# Reviewing mutations in a minibinder against HypA

The target is the hydrogenase maturation factor HypA from Pseudomonadota.

Target sequence: MHELSVCLSLINQVQQHTKEQGAQRVSSIQLSVGPLSGVEIPLLKNAFSLCHKGTVAEGASLEISVPQVKVECDDCEMTSEVTPNNLTCPNCLNWRTRLIQGDELMLLRLEFALSLPINSPFKVNKPWSVK

Starting binder: GPAASEEGATLRVRADLPRPGADPDDEPEITVAALGMSAARFRRIRRRYREARRDPRYRGIGPVALLFRVARAVLAQ

In silico complex, binder last:
């Protein structure tokens, strides 16, 4: 099954990145699955429900986003958002376009969690970012 | 602990992964959020993490592992 092979490859990638971060498990996996990727999202979710067990991804949520399809026109060189079933340039109305977004399967983000045994008042703190 | 202490704190760390074809010198960004933790403790974890990131003794430790080690140490105090 195509989606099963995709899922196993995804879990391998998640494992490699989790190791690089120094973590043991992920709590959330965020994917971008293009409309033209050839991957059926419901089948991928079903494959993941079977494949995650016994891996760093066990029990993790799988979050999937669907990017817009974008083409670049060979004539006017504009980049345009189009539908997956009509890659015609909306400016020139010609068929000579090149797909620049919409066929990817991409691991975007991983989330890791640490639960701590402390007696603190409930607080939601402002996130911070660092490289 | 006491029955009123059934809620624990949670640190959530989100790591943005590099896109294919991205500059190999770009390091992934992490975003850290805390639930069930005082702002003072969260700020102390942030400060100690930044210090540890610059400390050569922790070179080679992944950023999530380092953050979790720092968080455990701060909360043990």

Every structure and outcome here is predicted, and none rests on a binding measurement.

## Round 1: isoleucine 30 to proline, phenylalanine 42 to leucine

This variant ranks lower than the starting binder, which remains the incumbent. In strand 2, Ile30 loses its packing and backbone hydrogen bond with target Val130, plausibly because proline lacks an amide hydrogen. In helix 2, the smaller Leu42 loses target Asn125 and Trp128.

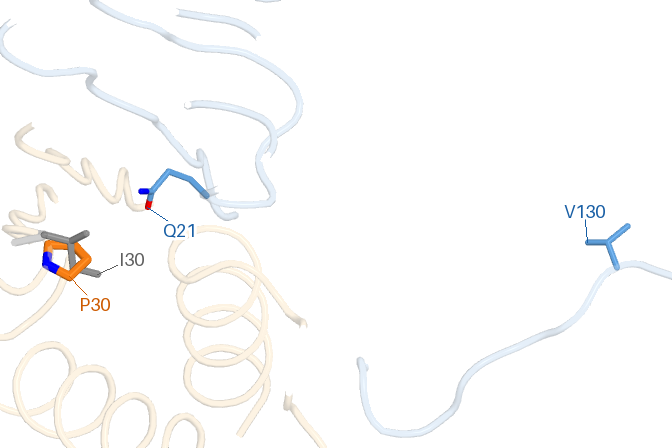
Isoleucine 30 to proline, with the old side chain gray, the new one orange, and target Gln21 and Val130 blue. Throughout, dashed lines are the polar contacts of just the one model drawn; the text goes by what most predictions agree on, which may be fewer bonds.

## Round 2: aspartate 16 to leucine, phenylalanine 68 to valine

The pair is predicted to diminish binding sharply. Leu16, in strand 1, still touches target Arg109 but cannot form aspartate's salt bridge. In helix 3, Phe68 spans target Phe112, Ala113 and Leu114, whereas valine reaches only Leu114.

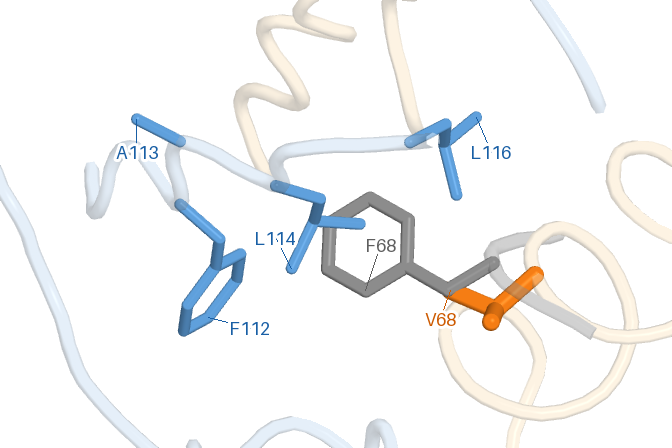
Phenylalanine 68 to valine, beside target Phe112, Ala113 and Leu114.

## Round 3: alanine 15 to methionine, glutamate 29 to aspartate, leucine 35 to phenylalanine

This design ranks higher and becomes the incumbent. Met15 keeps strand 1's backbone bond to target Leu110 and adds packing against target His17, Gln21, Leu110 and Phe112. The pose shifts, and in strand 2, Asp29 gives up target Ser129 and Lys131 while Phe35 gives up Phe122 and Val124. Burying the flexible methionine may outweigh those losses, though its effect is not isolated.

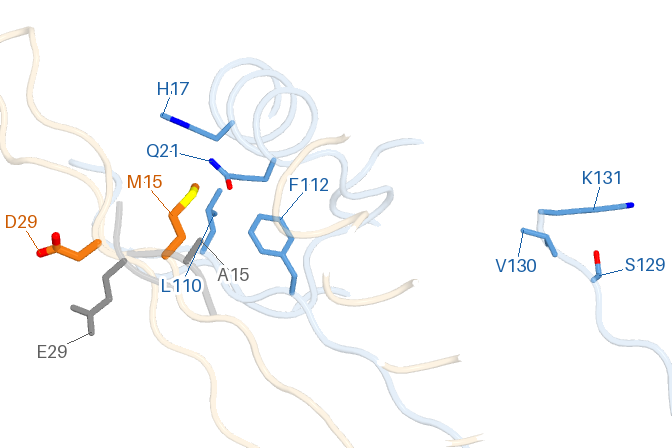
Alanine 15 to methionine and glutamate 29 to aspartate, with target His17, Gln21, Phe112 and Ser129.

## Round 4: leucine 17 to tyrosine, valine 64 to proline

A much weaker binder is expected. In the loop after strand 1, Tyr17 trades target His17 for Arg109 and Leu110. Pro64, early in helix 3, loses valine's contacts with target Ala23 and Phe112 and its backbone bond to Gln21, which probably loosens the helix's hold.

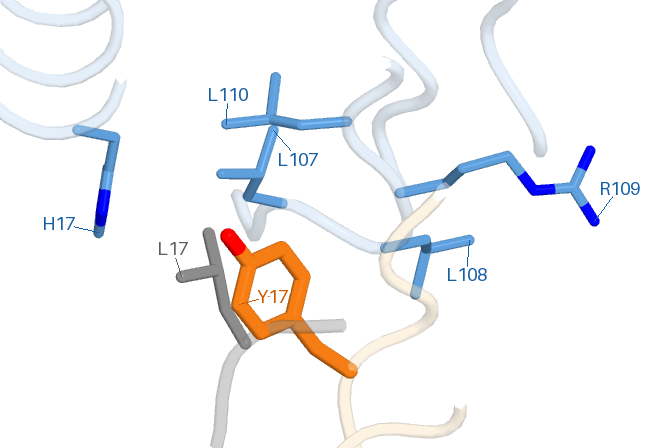
Leucine 17 to tyrosine, near target His17 and Leu107 through Leu110.

## Round 5: leucine 11 to phenylalanine, leucine 17 to tyrosine, arginine 19 to isoleucine

The combination ranks lower. Phe11, in strand 1, adds contact with target Leu116, and Tyr17 hydrogen-bonds to target His17, but loop residue Ile19 loses target Met106. The pose shifts and binder Val13 leaves target Phe112, so the larger rings may disturb the strand's fit.

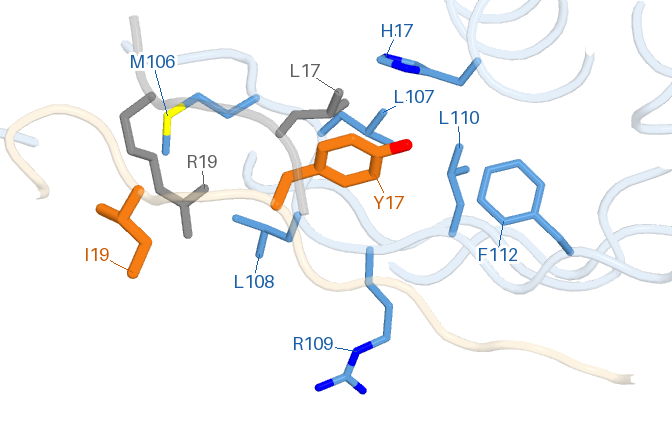
Leucine 17 to tyrosine and arginine 19 to isoleucine, with target His17 and Met106.

## Round 6: leucine 17 to methionine, glutamine 77 to valine

Predicted binding is essentially unchanged, and the incumbent stays. Met17 preserves leucine's contacts with target His17, Leu107 and Leu108 and adds Leu110, suggesting that another flexible hydrophobic side chain fits. The binder's terminal residue makes no lasting contact in either form.

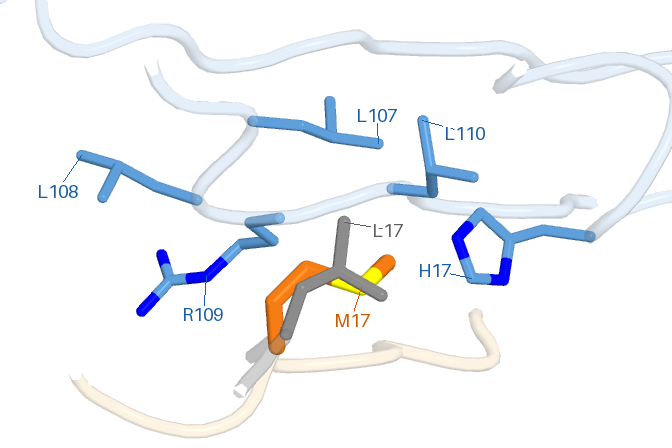
Leucine 17 to methionine, among target His17, Leu107, Leu108 and Leu110.

## Round 7: phenylalanine 68 to serine, glutamine 77 to aspartate

The variant ranks about level and is not kept. Ser68 loses target Phe112 and Ala113, and Asp77 stays off the interface. In the shifted pose, binder Leu11 and Val64 settle against target Leu114, perhaps compensating for the missing ring.

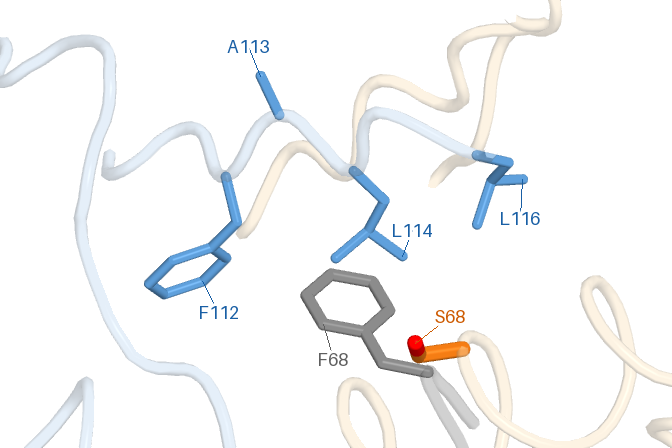
Phenylalanine 68 to serine, beside target Phe112, Ala113 and Leu114.

## Round 8: leucine 11 to alanine, leucine 75 to methionine

These mutations are predicted to diminish binding greatly. Ala11 keeps its backbone bond to target Leu114, while Met75, late in helix 3, moves from target Leu116 to Pro117 and Ile118. Binder Val13 loses target Phe112 and binder Met15 loses target His17, so the cost may lie in the altered pose.

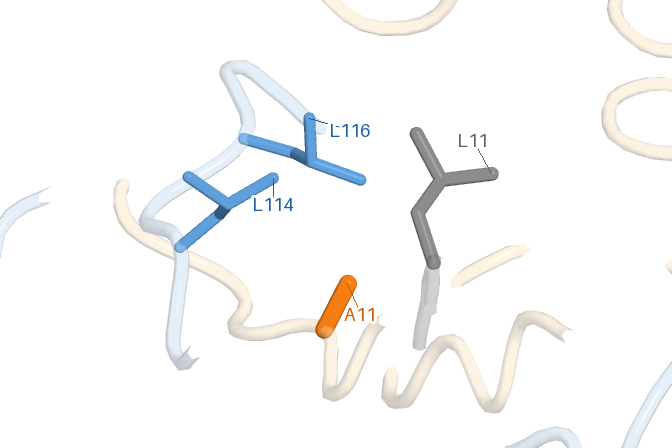
Leucine 11 to alanine, with target Leu114 and Leu116.

## Round 9: arginine 12 to glutamine, leucine 17 to glutamine

The result is expected to be a weaker binder. Gln12, in strand 1, gains a hydrogen bond to target Glu111, but Gln17 loses target His17. A polar amide probably suits the neighboring target Leu107 and Leu108 less well than leucine does.

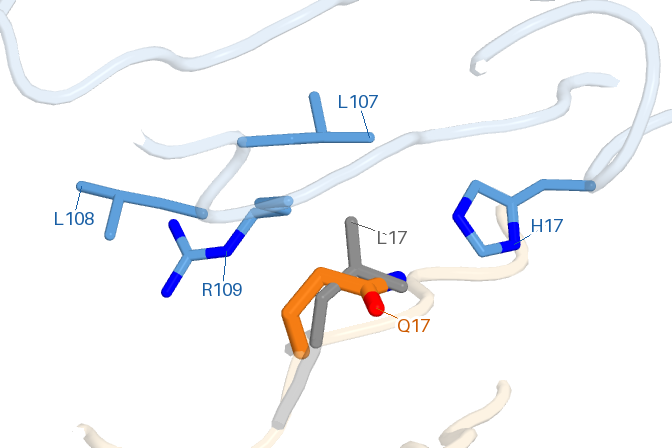
Leucine 17 to glutamine, near target His17, Leu107 and Leu108.

## Round 10: glycine 8 to phenylalanine, phenylalanine 35 to glutamate

The pair is predicted to boost binding and is carried forward. Where glycine only grazes the target, Phe8 in strand 1 lies against Ser115, Leu116 and Pro117, and binder Glu7 gains a backbone bond to target Ile118. Position 35 has no stable contact before or after, so glutamate may simply suit solvent better. Either mutation could contribute.

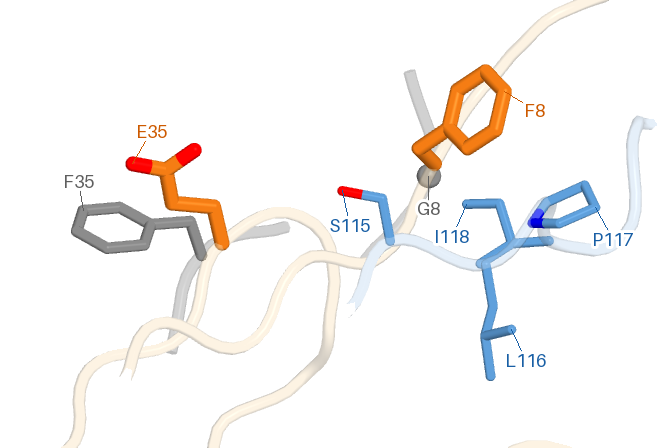
Glycine 8 to phenylalanine and phenylalanine 35 to glutamate, with target Ser115 through Ile118.

## Round 11: arginine 12 to histidine, methionine 15 to leucine, alanine 65 to isoleucine

This set ranks below the new incumbent. His12 loses arginine's salt bridge to target Glu111, and the shorter Leu15 side chain no longer reaches target His17 or Leu110. In helix 3, bulky Ile65 loses the backbone bond to target Gln21. Any of these could matter.

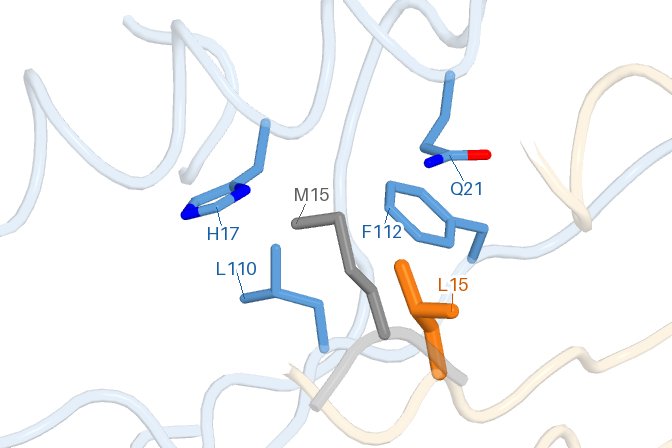
Methionine 15 to leucine, among target His17, Gln21, Leu110 and Phe112.

## Round 12: glutamate 7 to alanine, methionine 15 to phenylalanine

Weaker binding is predicted. Ala7, in helix 1, retains target Ile118 and adds Pro121. Phe15 loses side-chain contact with target His17 and Leu110, just as leucine does, suggesting that this site prefers a slender, unbranched chain.

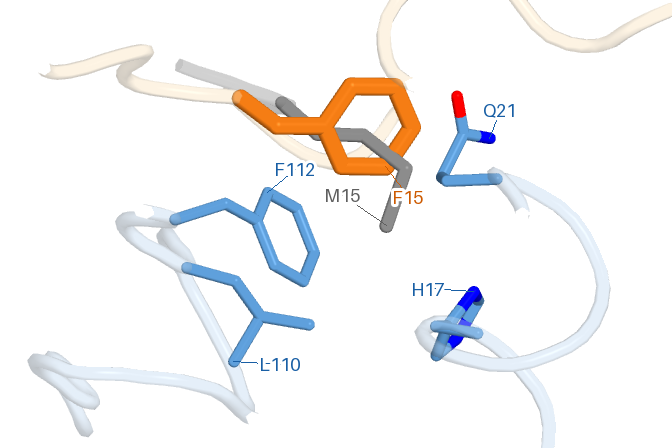
Methionine 15 to phenylalanine, among target His17, Gln21, Leu110 and Phe112.

## Round 13: glutamate 7 to asparagine, tyrosine 49 to phenylalanine

The ranking hardly moves, so the incumbent stands. Asn7 stops packing against target Ile118 but keeps the backbone bond, which needs no particular side chain. Neither ring at position 49, in helix 2, steadily engages the target.

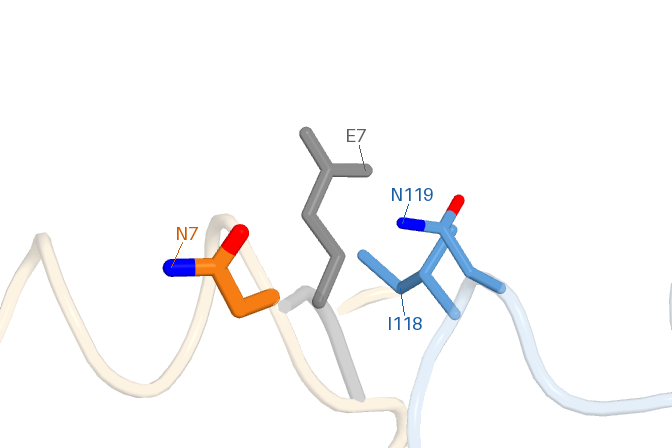
Glutamate 7 to asparagine, beside target Ile118 and Asn119.

## Round 14: leucine 11 to arginine, glycine 36 to phenylalanine, valine 64 to alanine

The design ranks far lower, and its placement is too uncertain to read contacts from. Judging by the incumbent, Arg11 would bring charge near target Leu114, Phe36 would add bulk to a binder loop, and Ala64 would offer less surface to target Ala23 and Phe112.

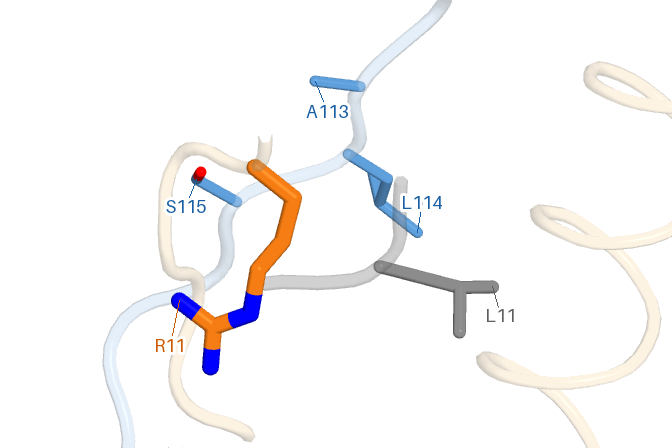
Leucine 11 to arginine, overlaid on the incumbent's pose beside target Ala113, Leu114 and Ser115.

## Round 15: tyrosine 49 to phenylalanine, leucine 75 to alanine

This variant is expected to be a stronger binder and takes over as incumbent. Phe49 now meets target Trp128 and Val130, Ala75 still touches target Leu116, and binder Ile30 regains its backbone bond to Val130. Binder Phe8, however, releases target Leu116 and Pro117. Since Phe49 brings no evident gain in round 13, the smaller Ala75 may enable this fit, alone or in concert with it.

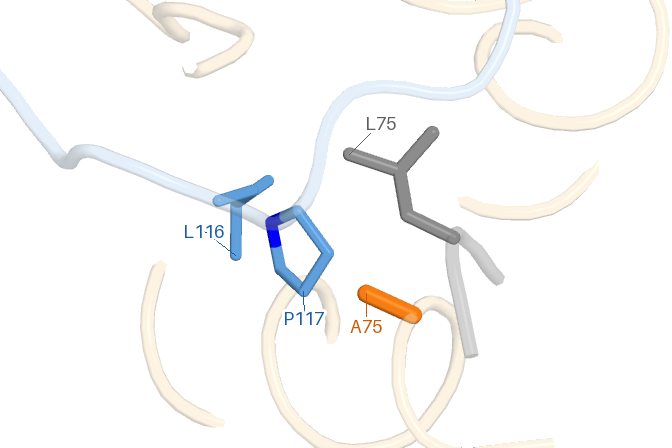
Leucine 75 to alanine, with target Leu116 and Pro117.

## Round 16: glycine 36 to glutamate, phenylalanine 68 to glutamine

Predicted binding falls steeply. Gly36 makes backbone bonds to target Asn119, Ser120 and Lys123, and glutamate loses them all, perhaps because the loop has little room for a side chain. Gln68 keeps only target Leu114, but serine does the same without evident cost in round 7, which casts more suspicion on position 36.

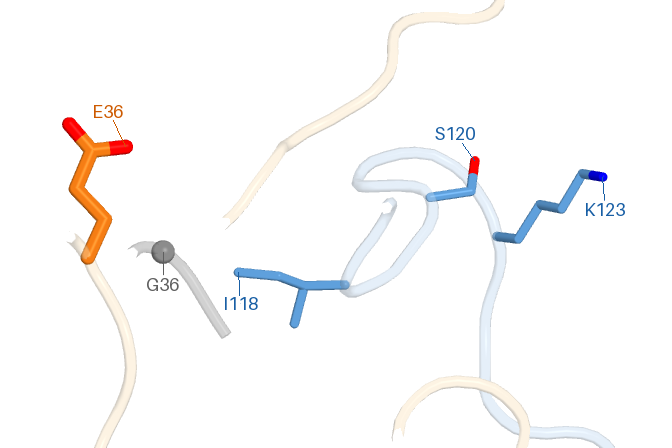
Glycine 36 to glutamate, near target Ile118, Ser120 and Lys123.

## Round 17: alanine 33 to glycine, glutamate 35 to valine, phenylalanine 42 to histidine

Together these rank far lower. Gly33 loses target Pro127, Val35 loses target Val124, and His42 loses target Asn125 and Trp128. A more flexible strand 2 and a more polar ring probably offer a poorer surface for the target's tail.

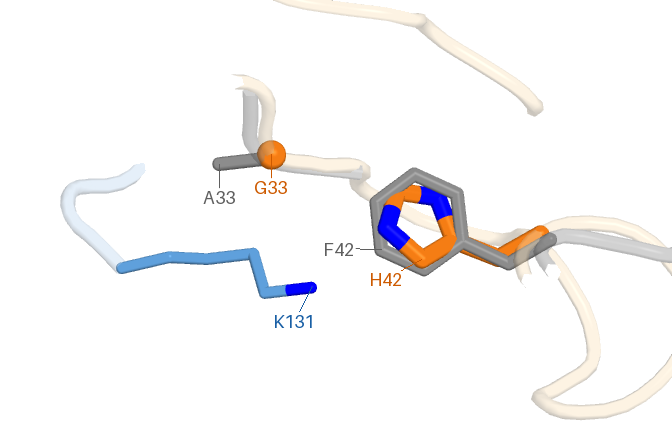
Phenylalanine 42 to histidine and alanine 33 to glycine, with target Lys131 and the old binder overlaid on the new pose.

## Round 18: arginine 14 to aspartate, aspartate 16 to glycine, phenylalanine 68 to alanine

This is expected to be a far weaker binder. In strand 1, Asp14 turns a like-charge pairing with target Arg109 into a salt bridge, but sits near the negative target Glu111. Gly16 forfeits its own bridge to Arg109 and may loosen the strand, while Ala68 loses target Phe112 and Ala113.

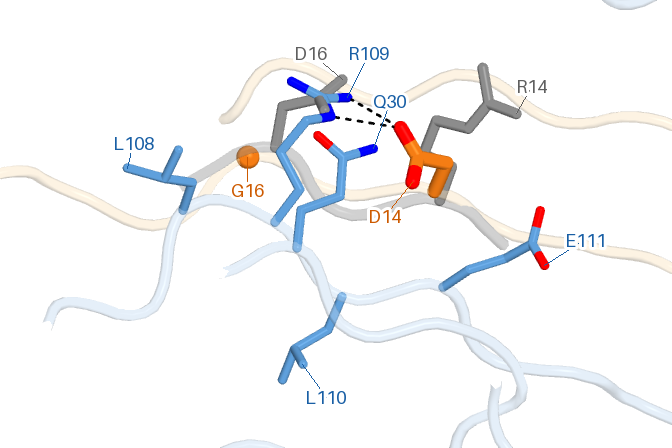
Arginine 14 to aspartate and aspartate 16 to glycine, beside target Arg109 and Glu111.

## Round 19: arginine 14 to aspartate, leucine 17 to histidine, valine 64 to isoleucine

The mutations are predicted to diminish binding substantially. Asp14 again meets both attraction and repulsion. Binder His17 keeps leucine's contacts and adds a hydrogen bond to target His17. Ile64 loses target Ala23 and the backbone bond to Gln21, echoing proline and suggesting a site closely fitted to valine.

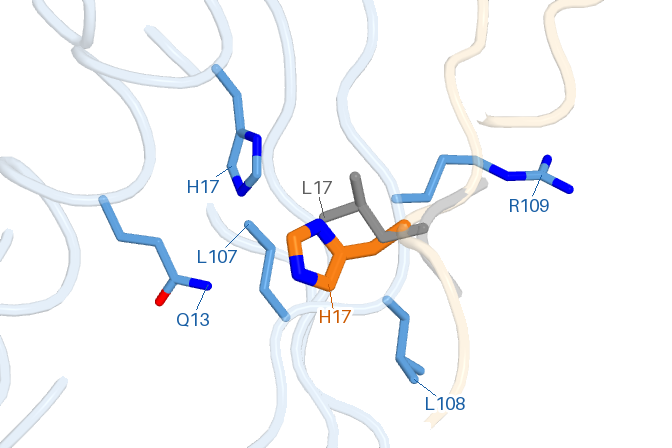
Leucine 17 to histidine, near target His17, Leu107 and Leu108.

## What HypA wants from a binder

The best design comes from round 15 and ranks far higher than the start. It carries Phe8, Met15, Asp29, Glu35, Phe49 and Ala75.

Final binder: GPAASEEFATLRVRMDLPRPGADPDDEPDITVAAEGMSAARFRRIRRRFREARRDPRYRGIGPVALLFRVARAVAAQ

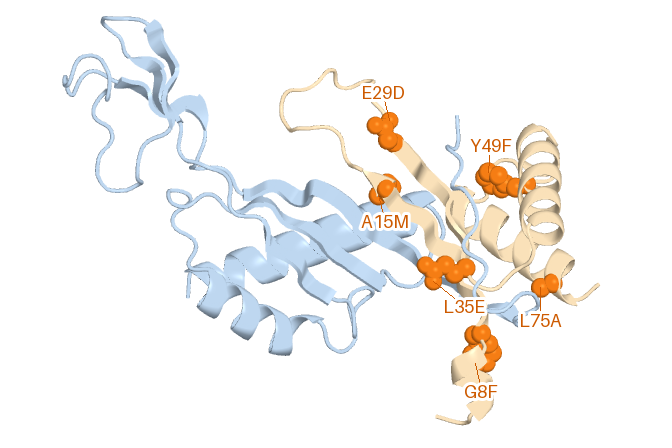
The final complex, with the target pale blue, the binder pale orange, and side chains that differ from the start as orange spheres.

The predictions favor a binder whose residues 9 to 17 pair backbone to backbone with target Leu108 through Leu116, while strand 2 holds the target's tail. Because mutations come in groups, individual preferences remain inferences.

Along the binder's first segment, they favor Phe8, Leu11, flexible methionine at 15, aspartate at 16 facing target Arg109, and leucine or methionine at 17. The target's tail appears best served by glycine at binder position 36 and hydrophobic rings at 42 and 49 against target Trp128. In helix 3, Val64 and Ala65 preserve backbone bonds to target Gln21, alanine suffices at 75, and Phe68 is replaceable in at least one setting.

The predictions argue against proline or glycine within strand 2, side chains at 36, aspartate at 14, polar residues at 17, and replacing Leu11, Met15 or Val64. A new hydrogen bond or salt bridge does not reliably make up for lost packing and backbone pairing.